The site on this target, a putative signal peptide protein from Alphaproteobacteria, posed a problem of mixed chemistry. Aromatic and aliphatic side chains on its strands and loops lay among charged and polar groups, so a binder had to cover nonpolar surface without leaving buried polar atoms unpaired.

Target sequence: MTKKTTTVALALAGLVASSFAASAKTSHVGEFRDWGVYQNTQLPGNKCYALTVPSSFLPAGVRHGDNFIIISKSGGGYSPQLVMGYQLKADSTVRVMVDGAQFPFFTEGNRAWAQNEGDEARIISAMRSGRSVNVQATSVRGTQTRYTFSLMGLSASLQRVDRC

Starting minibinder, 82 residues: DEDRRDLAGLSEDEKRERLLRILRRIVREEGRTISKRVARRIARLALRVLAEEGDYSYESAVEVLRAYYAFMLRDDPAAAAR

Computed backbone of the complex, before any changes:
Amino acid sequence: MTKKTTTVALALAGLVASSFAASAKTSHVGEFRDWGVYQNTQLPGNKCYALTVPSSFLPAGVRHGDNFIIISKSGGGYSPQLVMGYQLKADSTVRVMVDGAQFPFFTEGNRAWAQNEGDEARIISAMRSGRSVNVQATSVRGTQTRYTFSLMGLSASLQRVDRC
Amino acid sequence: DEDRRDLAGLSEDEKRERLLRILRRIVREEGRTISKRVARRIARLALRVLAEEGDYSYESAVEVLRAYYAFMLRDDPAAAAR
């Protein structure tokens, strides 16, 4: 069985196009209340990350797609990322509120990250102490969206990430 | 090709700049663009991993940069989520 990596190949046929699905080598390795832990064999360093989805979506009656908070680990700490089910308005700020503390996130495409990397430890500490995260974003169409994410199970999930 | 050399011995700033150049090449070869802000974030993450692993080879830098580019900008988490 020959596997060809050059999909530019003339023909082939018969084959290697079949490889695209295999590149998604992610498995579910734990579930802790409202948070899941996943392992991606292609991630460098720590291959595990924690992930949750919103418990509520606003406005009603619009298509939100799939939306996530992802927390991954590299080097000395955890890094939060938002992945939205739609394209975010260019140069907009996503407002991330952990109970009473607000943190701005910058955008690229359908993704967002802490505007100030120096805040990441504070953001994660607030999340470990809090009950929910409220996210306010602006889509490329100008729709202001609002999500609530539960923090139930986050600390246990991060312990599992640490033991990846 | 100076950017294909081992990064060991470079200052941290020089390492980040080299990683940025390598990343821009990776992104350009895929026919895409990346903002400076996201590129800098990926380069900083990659530098942390290379330092933690103790491996500053060009090959490791490319592998780590490709993996973070995929994870942060290209992969669809919906395929993994329940």

All structures and outcomes here reflect how a predictive model saw the interface, and none was measured in an experiment. Each variant was made from the parent sequence, meaning the best design up to that point, and compared with it.

## Variant 1: position 73

Tyrosine in place of Leu73, in binder helix 3, was computed to be unfavorable. Leucine had rested against target Trp113, whereas tyrosine left it and hydrogen-bonded to target Glu108. Binder Pro77 also lost target Phe68 and Val83, so the cost may have extended beyond the mutated position.

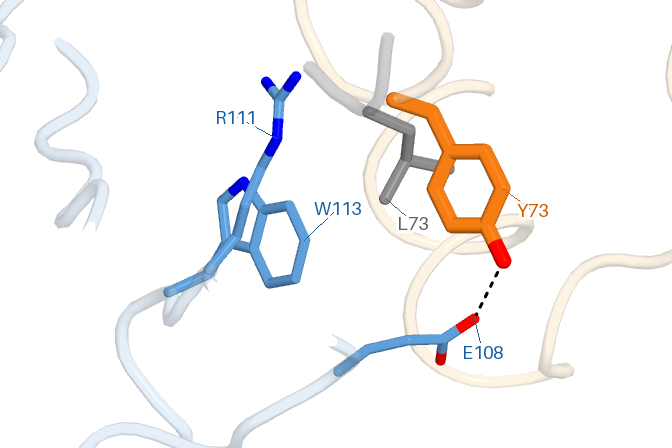
Tyrosine (orange) in place of Leu73 (gray), with target Glu108, Arg111 and Trp113 in blue. The close-ups each come from a single predicted structure, whose polar contacts are dashed; only those that persist from model to model count as bonds in the text.

## Variant 2: position 38

With alanine in place of Val38, in helix 2, predicted affinity was higher, and the mutation was carried forward. Both residues touched target Glu108 and Trp113. The smaller one perhaps let the helix settle differently, since binder Leu45 gained a backbone hydrogen bond to target Ser74.

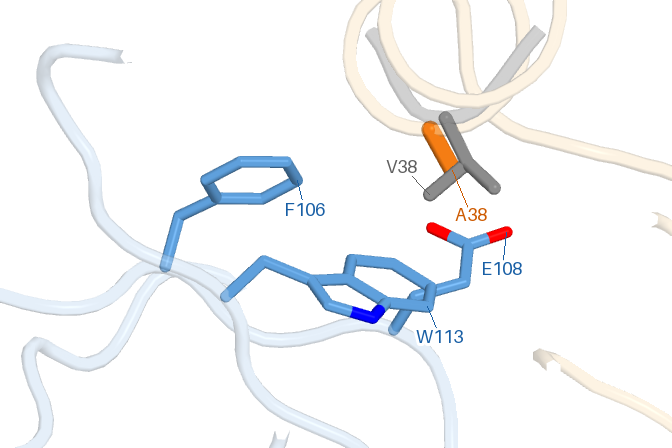
Alanine in place of Val38, with target Phe106, Glu108 and Trp113.

## Variant 3: positions 37 and 81

Methionine in place of Arg37 (helix 2) and lysine in place of Ala81 (the C-terminal tail) left predicted affinity about the same, and neither was kept. Methionine met target Phe106 as arginine had, suggesting that this contact needed no charge. Position 81 exchanged target Phe68 for Leu51.

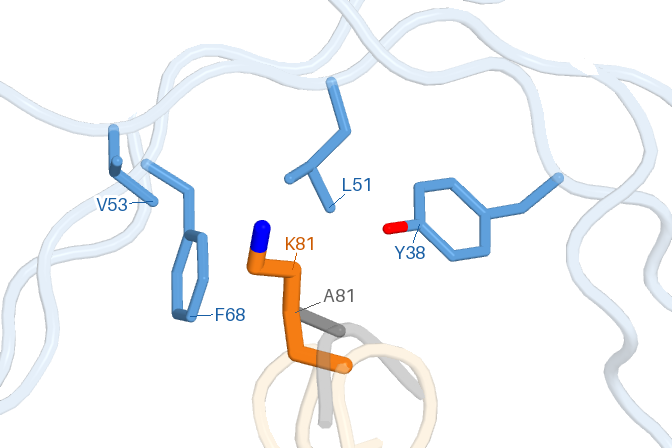
Lysine in place of Ala81, with target Tyr38, Leu51 and Phe68.

## Variant 4: positions 38 and 72

Glutamine in place of Ala38, with serine in place of Met72 in helix 3, was expected to hurt. Serine lacked methionine's contact with target Trp113, while position 38 traded target Glu108 for Phe106. Added bulk at 38 or lost nonpolar cover at 72 could have been responsible.

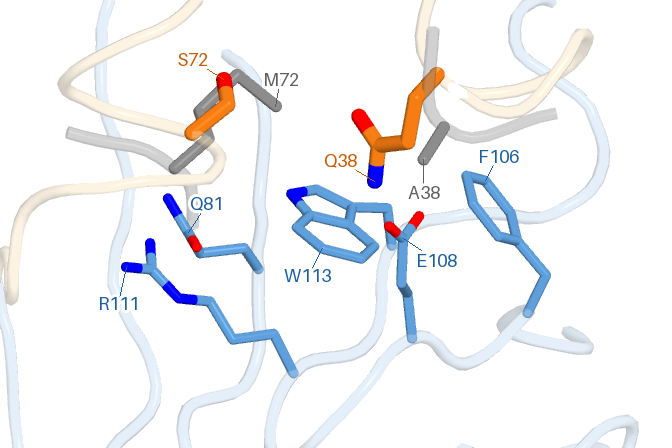
Glutamine in place of Ala38 and serine in place of Met72, with target Phe106, Glu108 and Trp113.

## Variant 5: position 71

Predicted affinity was far lower with leucine in place of Phe71, in helix 3. The phenyl ring had nestled among target Leu43, Tyr49, Ile70 and Ser72, but leucine reached only Leu43. Hydrophobicity alone apparently could not replace the ring's length and flat shape.

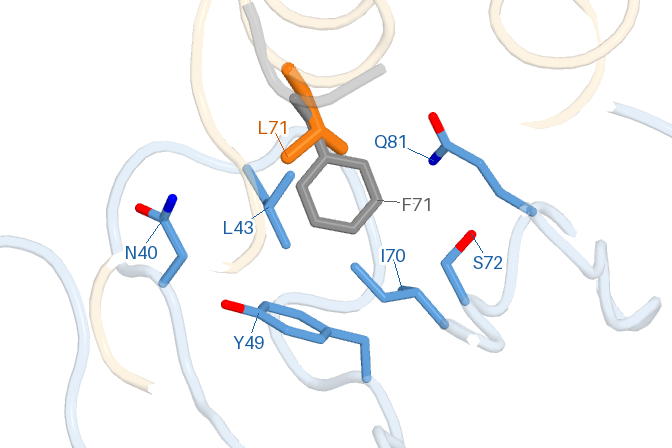
Leucine in place of Phe71, with target Leu43, Tyr49, Ile70 and Ser72.

## Variant 6: positions 49 and 75

Glutamine in place of Val49 (helix 2) and tyrosine in place of Asp75 (tail) were together computed to be neutral and were not kept. Glutamine added a hydrogen bond to the backbone of target Gly75. Tyrosine hydrogen-bonded to target Thr26 and Tyr49 but gave up aspartate's salt bridge to target Lys25, so gains and losses may have cancelled.

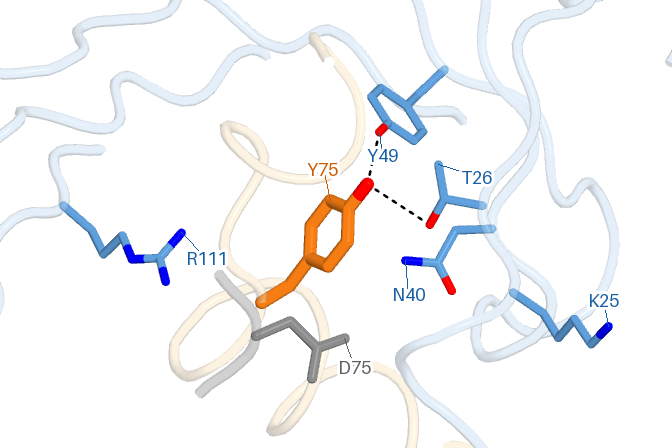
Tyrosine in place of Asp75, with target Lys25, Thr26 and Tyr49.

## Variant 7: positions 71 and 75

Aspartate in place of Phe71, alongside alanine in place of Asp75, lowered predicted affinity. The binder shifted, position 71 lost target Tyr49, Ile70 and Ser72, and alanine found no lasting partner. A carboxylate probably suited the ring's largely nonpolar pocket poorly, although the two effects could not be separated.

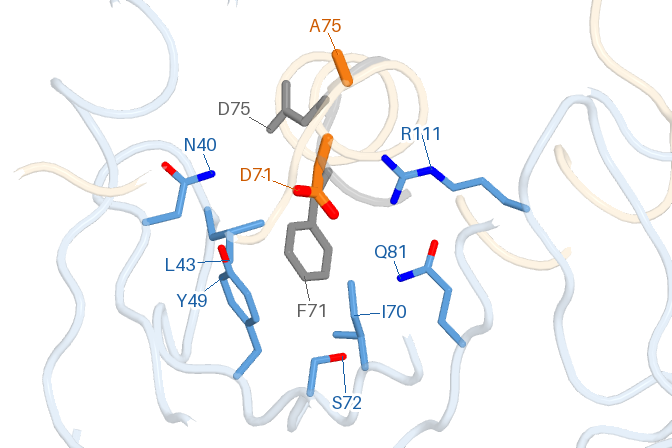
Aspartate in place of Phe71 and alanine in place of Asp75, with target Leu43, Tyr49 and Arg111.

## Variant 8: position 79

Glutamate in place of Ala79 was expected neither to help nor to hurt, and the parent sequence stood. Neither residue at this tail position engaged the target consistently, which probably explained the indifference to charge.

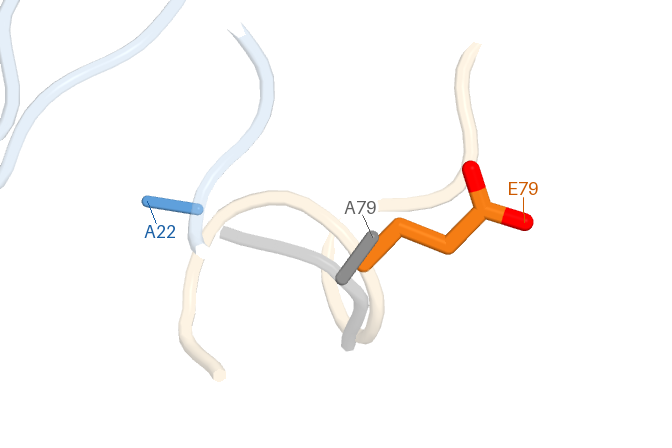
Glutamate in place of Ala79, with target Ala22.

## Variant 9: positions 71 and 73

The pairing of tyrosine in place of Phe71 and tryptophan in place of Leu73 was computed to be unfavorable. Tyrosine left the pocket and hydrogen-bonded to target Gln42, perhaps because its hydroxyl needed a polar partner. Tryptophan kept leucine's contacts with target Glu108 and Trp113, making position 71 the likelier cause.

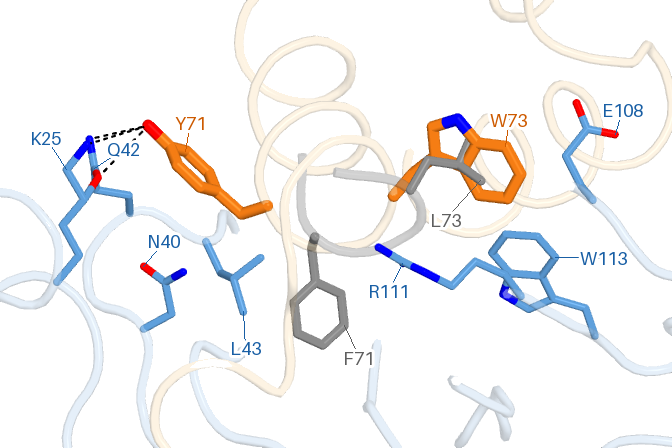
Tyrosine in place of Phe71 and tryptophan in place of Leu73, with target Gln42, Glu108 and Trp113.

## Variant 10: positions 41 and 73

Tyrosine in place of Arg41 (helix 2), with tryptophan in place of Leu73, was computed to be favorable, and both entered the parent sequence. Arginine had formed salt bridges with target Glu117 and Glu120. Tyrosine lay against target Phe106 and Trp113 and hydrogen-bonded to Glu120, a plausible match for aromatic surface edged by acids. Tryptophan hydrogen-bonded to target Glu108, and binder Arg16 paired with target Glu117. This variant alone could not apportion the credit.

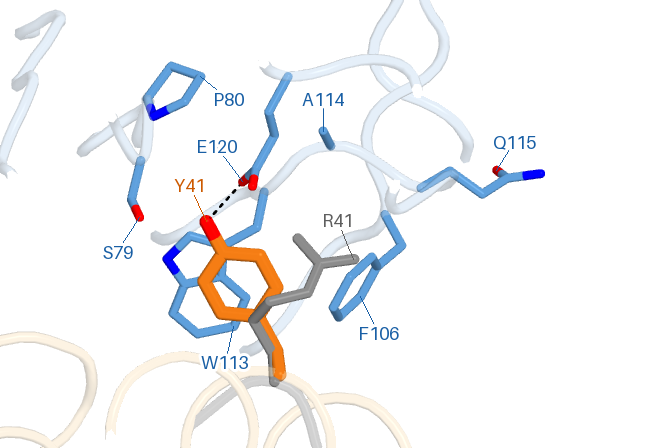
Tyrosine in place of Arg41, with target Phe106, Trp113 and Glu120.

## Variant 11: positions 16 and 77

With glutamine in place of Arg16 (helix 1) and isoleucine in place of Pro77 (tail), predicted affinity was lower. Neutral glutamine lost the salt bridge to target Glu117, and isoleucine kept target Ile70 but no longer leaned on Arg111. Either loss, or a tail loosened without proline, might have mattered.

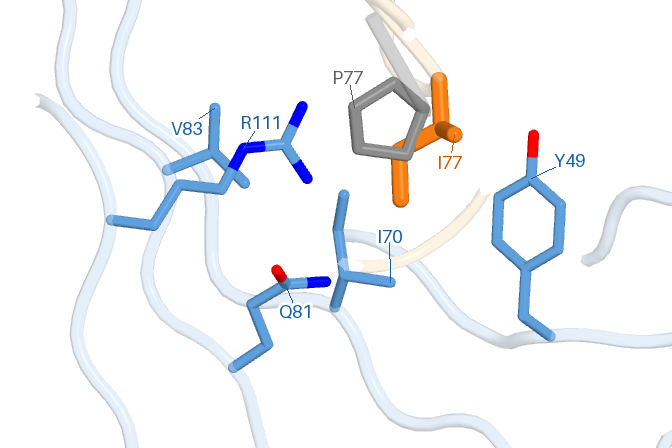
Isoleucine in place of Pro77, with target Tyr49, Ile70 and Arg111.

## Variant 12: positions 71 and 78

Tryptophan in place of Phe71, plus leucine in place of Ala78 in the tail, was expected to hurt. The indole kept target Leu43 and Tyr49 and added Asn40, Ile70 and Ser72, while position 78 stayed on target Phe68. These contacts did not explain the decline, though binder Trp73 lost its hydrogen bond to target Glu108.

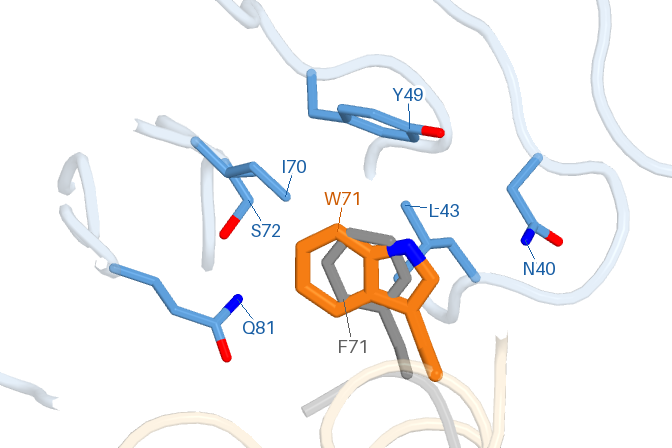
Tryptophan in place of Phe71, with target Asn40, Leu43, Tyr49 and Ile70.

## Variant 13: positions 68 and 71

Predicted affinity fell with tryptophan in place of Tyr68 and leucine in place of Phe71, both in helix 3. Position 68 swapped target Leu43 for Trp113, and leucine again missed target Tyr49. Given variant 5, leucine was a plausible cause, leaving tryptophan's own effect unknown.

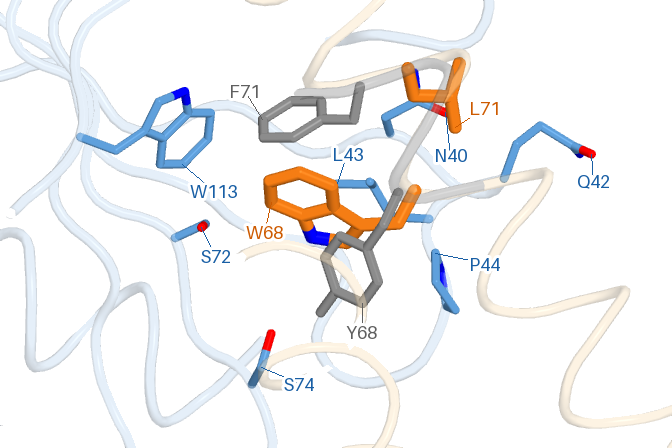
Tryptophan in place of Tyr68 and leucine in place of Phe71, with target Leu43, Pro44 and Trp113.

## Variant 14: position 41

Arginine in place of Tyr41 was computed to be strongly unfavorable. Arginine still touched target Phe106 and Trp113 and regained salt bridges to Glu117 and Glu120. Because binder Trp73 remained, this reversal isolated tyrosine's contribution. A rigid, neutral ring may have covered the aromatic patch at less cost in desolvation and flexibility.

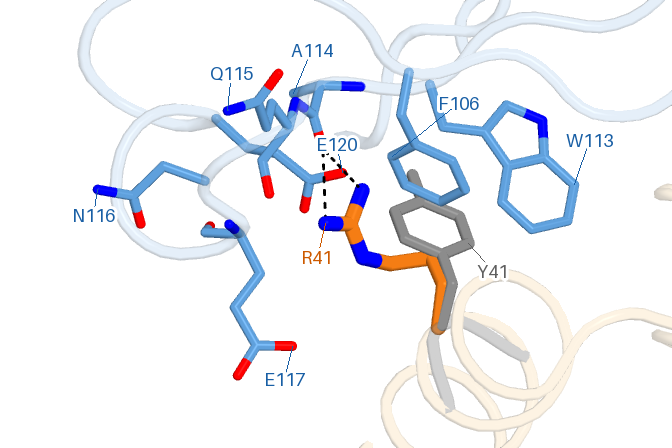
Arginine in place of Tyr41, with target Phe106, Trp113, Glu117 and Glu120.

## Variant 15: position 52

Tryptophan in place of Glu52, in helix 2, left predicted affinity essentially unchanged and was not kept. Contact spread from target Gly75 to Gly76, but glycines presumably offered a large ring little to bury itself against.

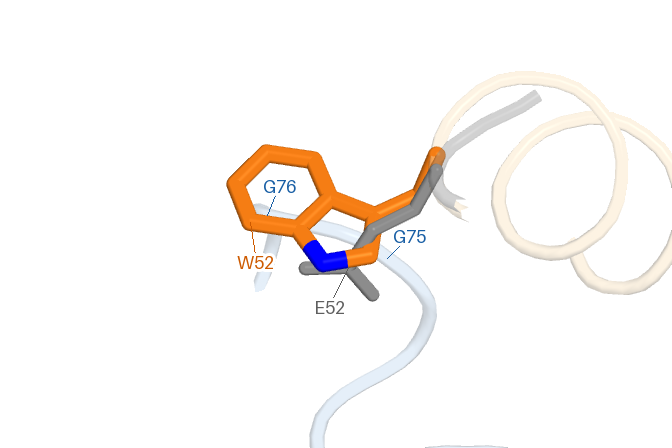
Tryptophan in place of Glu52, with target Gly75 and Gly76.

## Variant 16: positions 68 and 75

Phenylalanine in place of Tyr68, with glutamate in place of Asp75, was expected to hurt greatly. Phenylalanine retained target Leu43 and Pro44, and glutamate gained a salt bridge to target Lys25, so local contacts did not account for the drop. Elsewhere, binder Leu45 lost target Ser74 and binder Ala38 lost target Trp113, hinting that helix 2 sat differently.

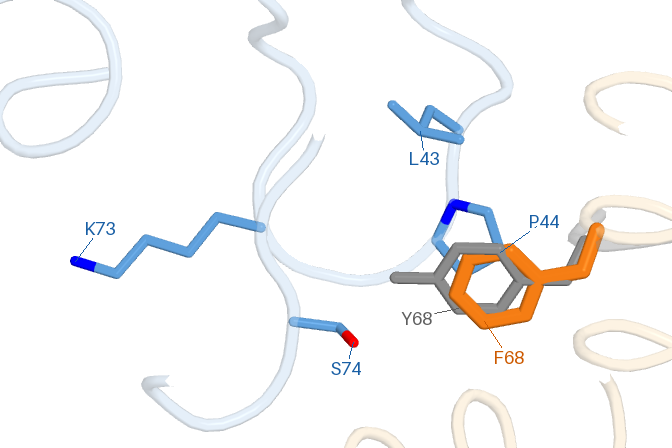
Phenylalanine in place of Tyr68, with target Leu43, Pro44 and Ser74.

## What the predictions favored

The best design was variant 10, carrying Ala38, Tyr41 and Trp73. Its interface was modelled with confidence, and its predicted affinity was far higher than that of the start.

Final sequence: DEDRRDLAGLSEDEKRERLLRILRRIVREEGRTISKRAARYIARLALRVLAEEGDYSYESAVEVLRAYYAFMWRDDPAAAAR

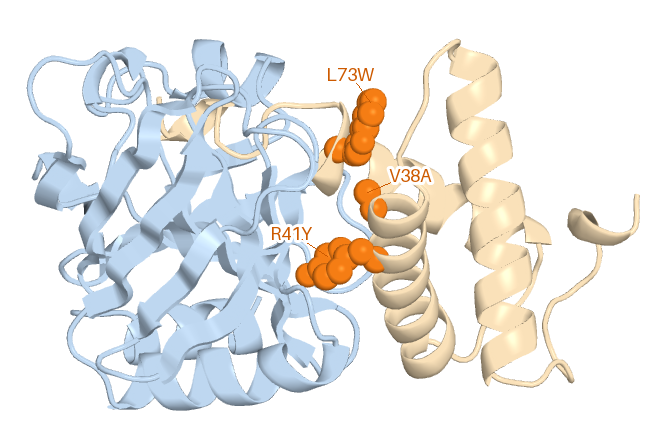
The whole final complex, with the target pale blue, the binder pale orange and side chains that differ from the start as orange spheres.

The predictions favored two aromatic anchors on the binder: tyrosine at 41, against target Phe106 and Trp113 and hydrogen-bonded to Glu120, and phenylalanine at 71, beside target Leu43 and Tyr49. They also preferred a small side chain at binder position 38. The case for keeping binder Arg16, Tyr68, Met72, Asp75 and Pro77 rested only on paired mutations, and Trp73 was never shown to help alone. Binder positions 37, 49, 52, 79 and 81 appeared tolerant of the changes tried.

The predictions argued against arginine at 41, tyrosine at 73, and every variant that made position 71 smaller, larger or more polar. Extra salt bridges or hydrogen bonds did not reliably raise predicted affinity, which seemed to depend more on well-fitted rings over the target's nonpolar patches.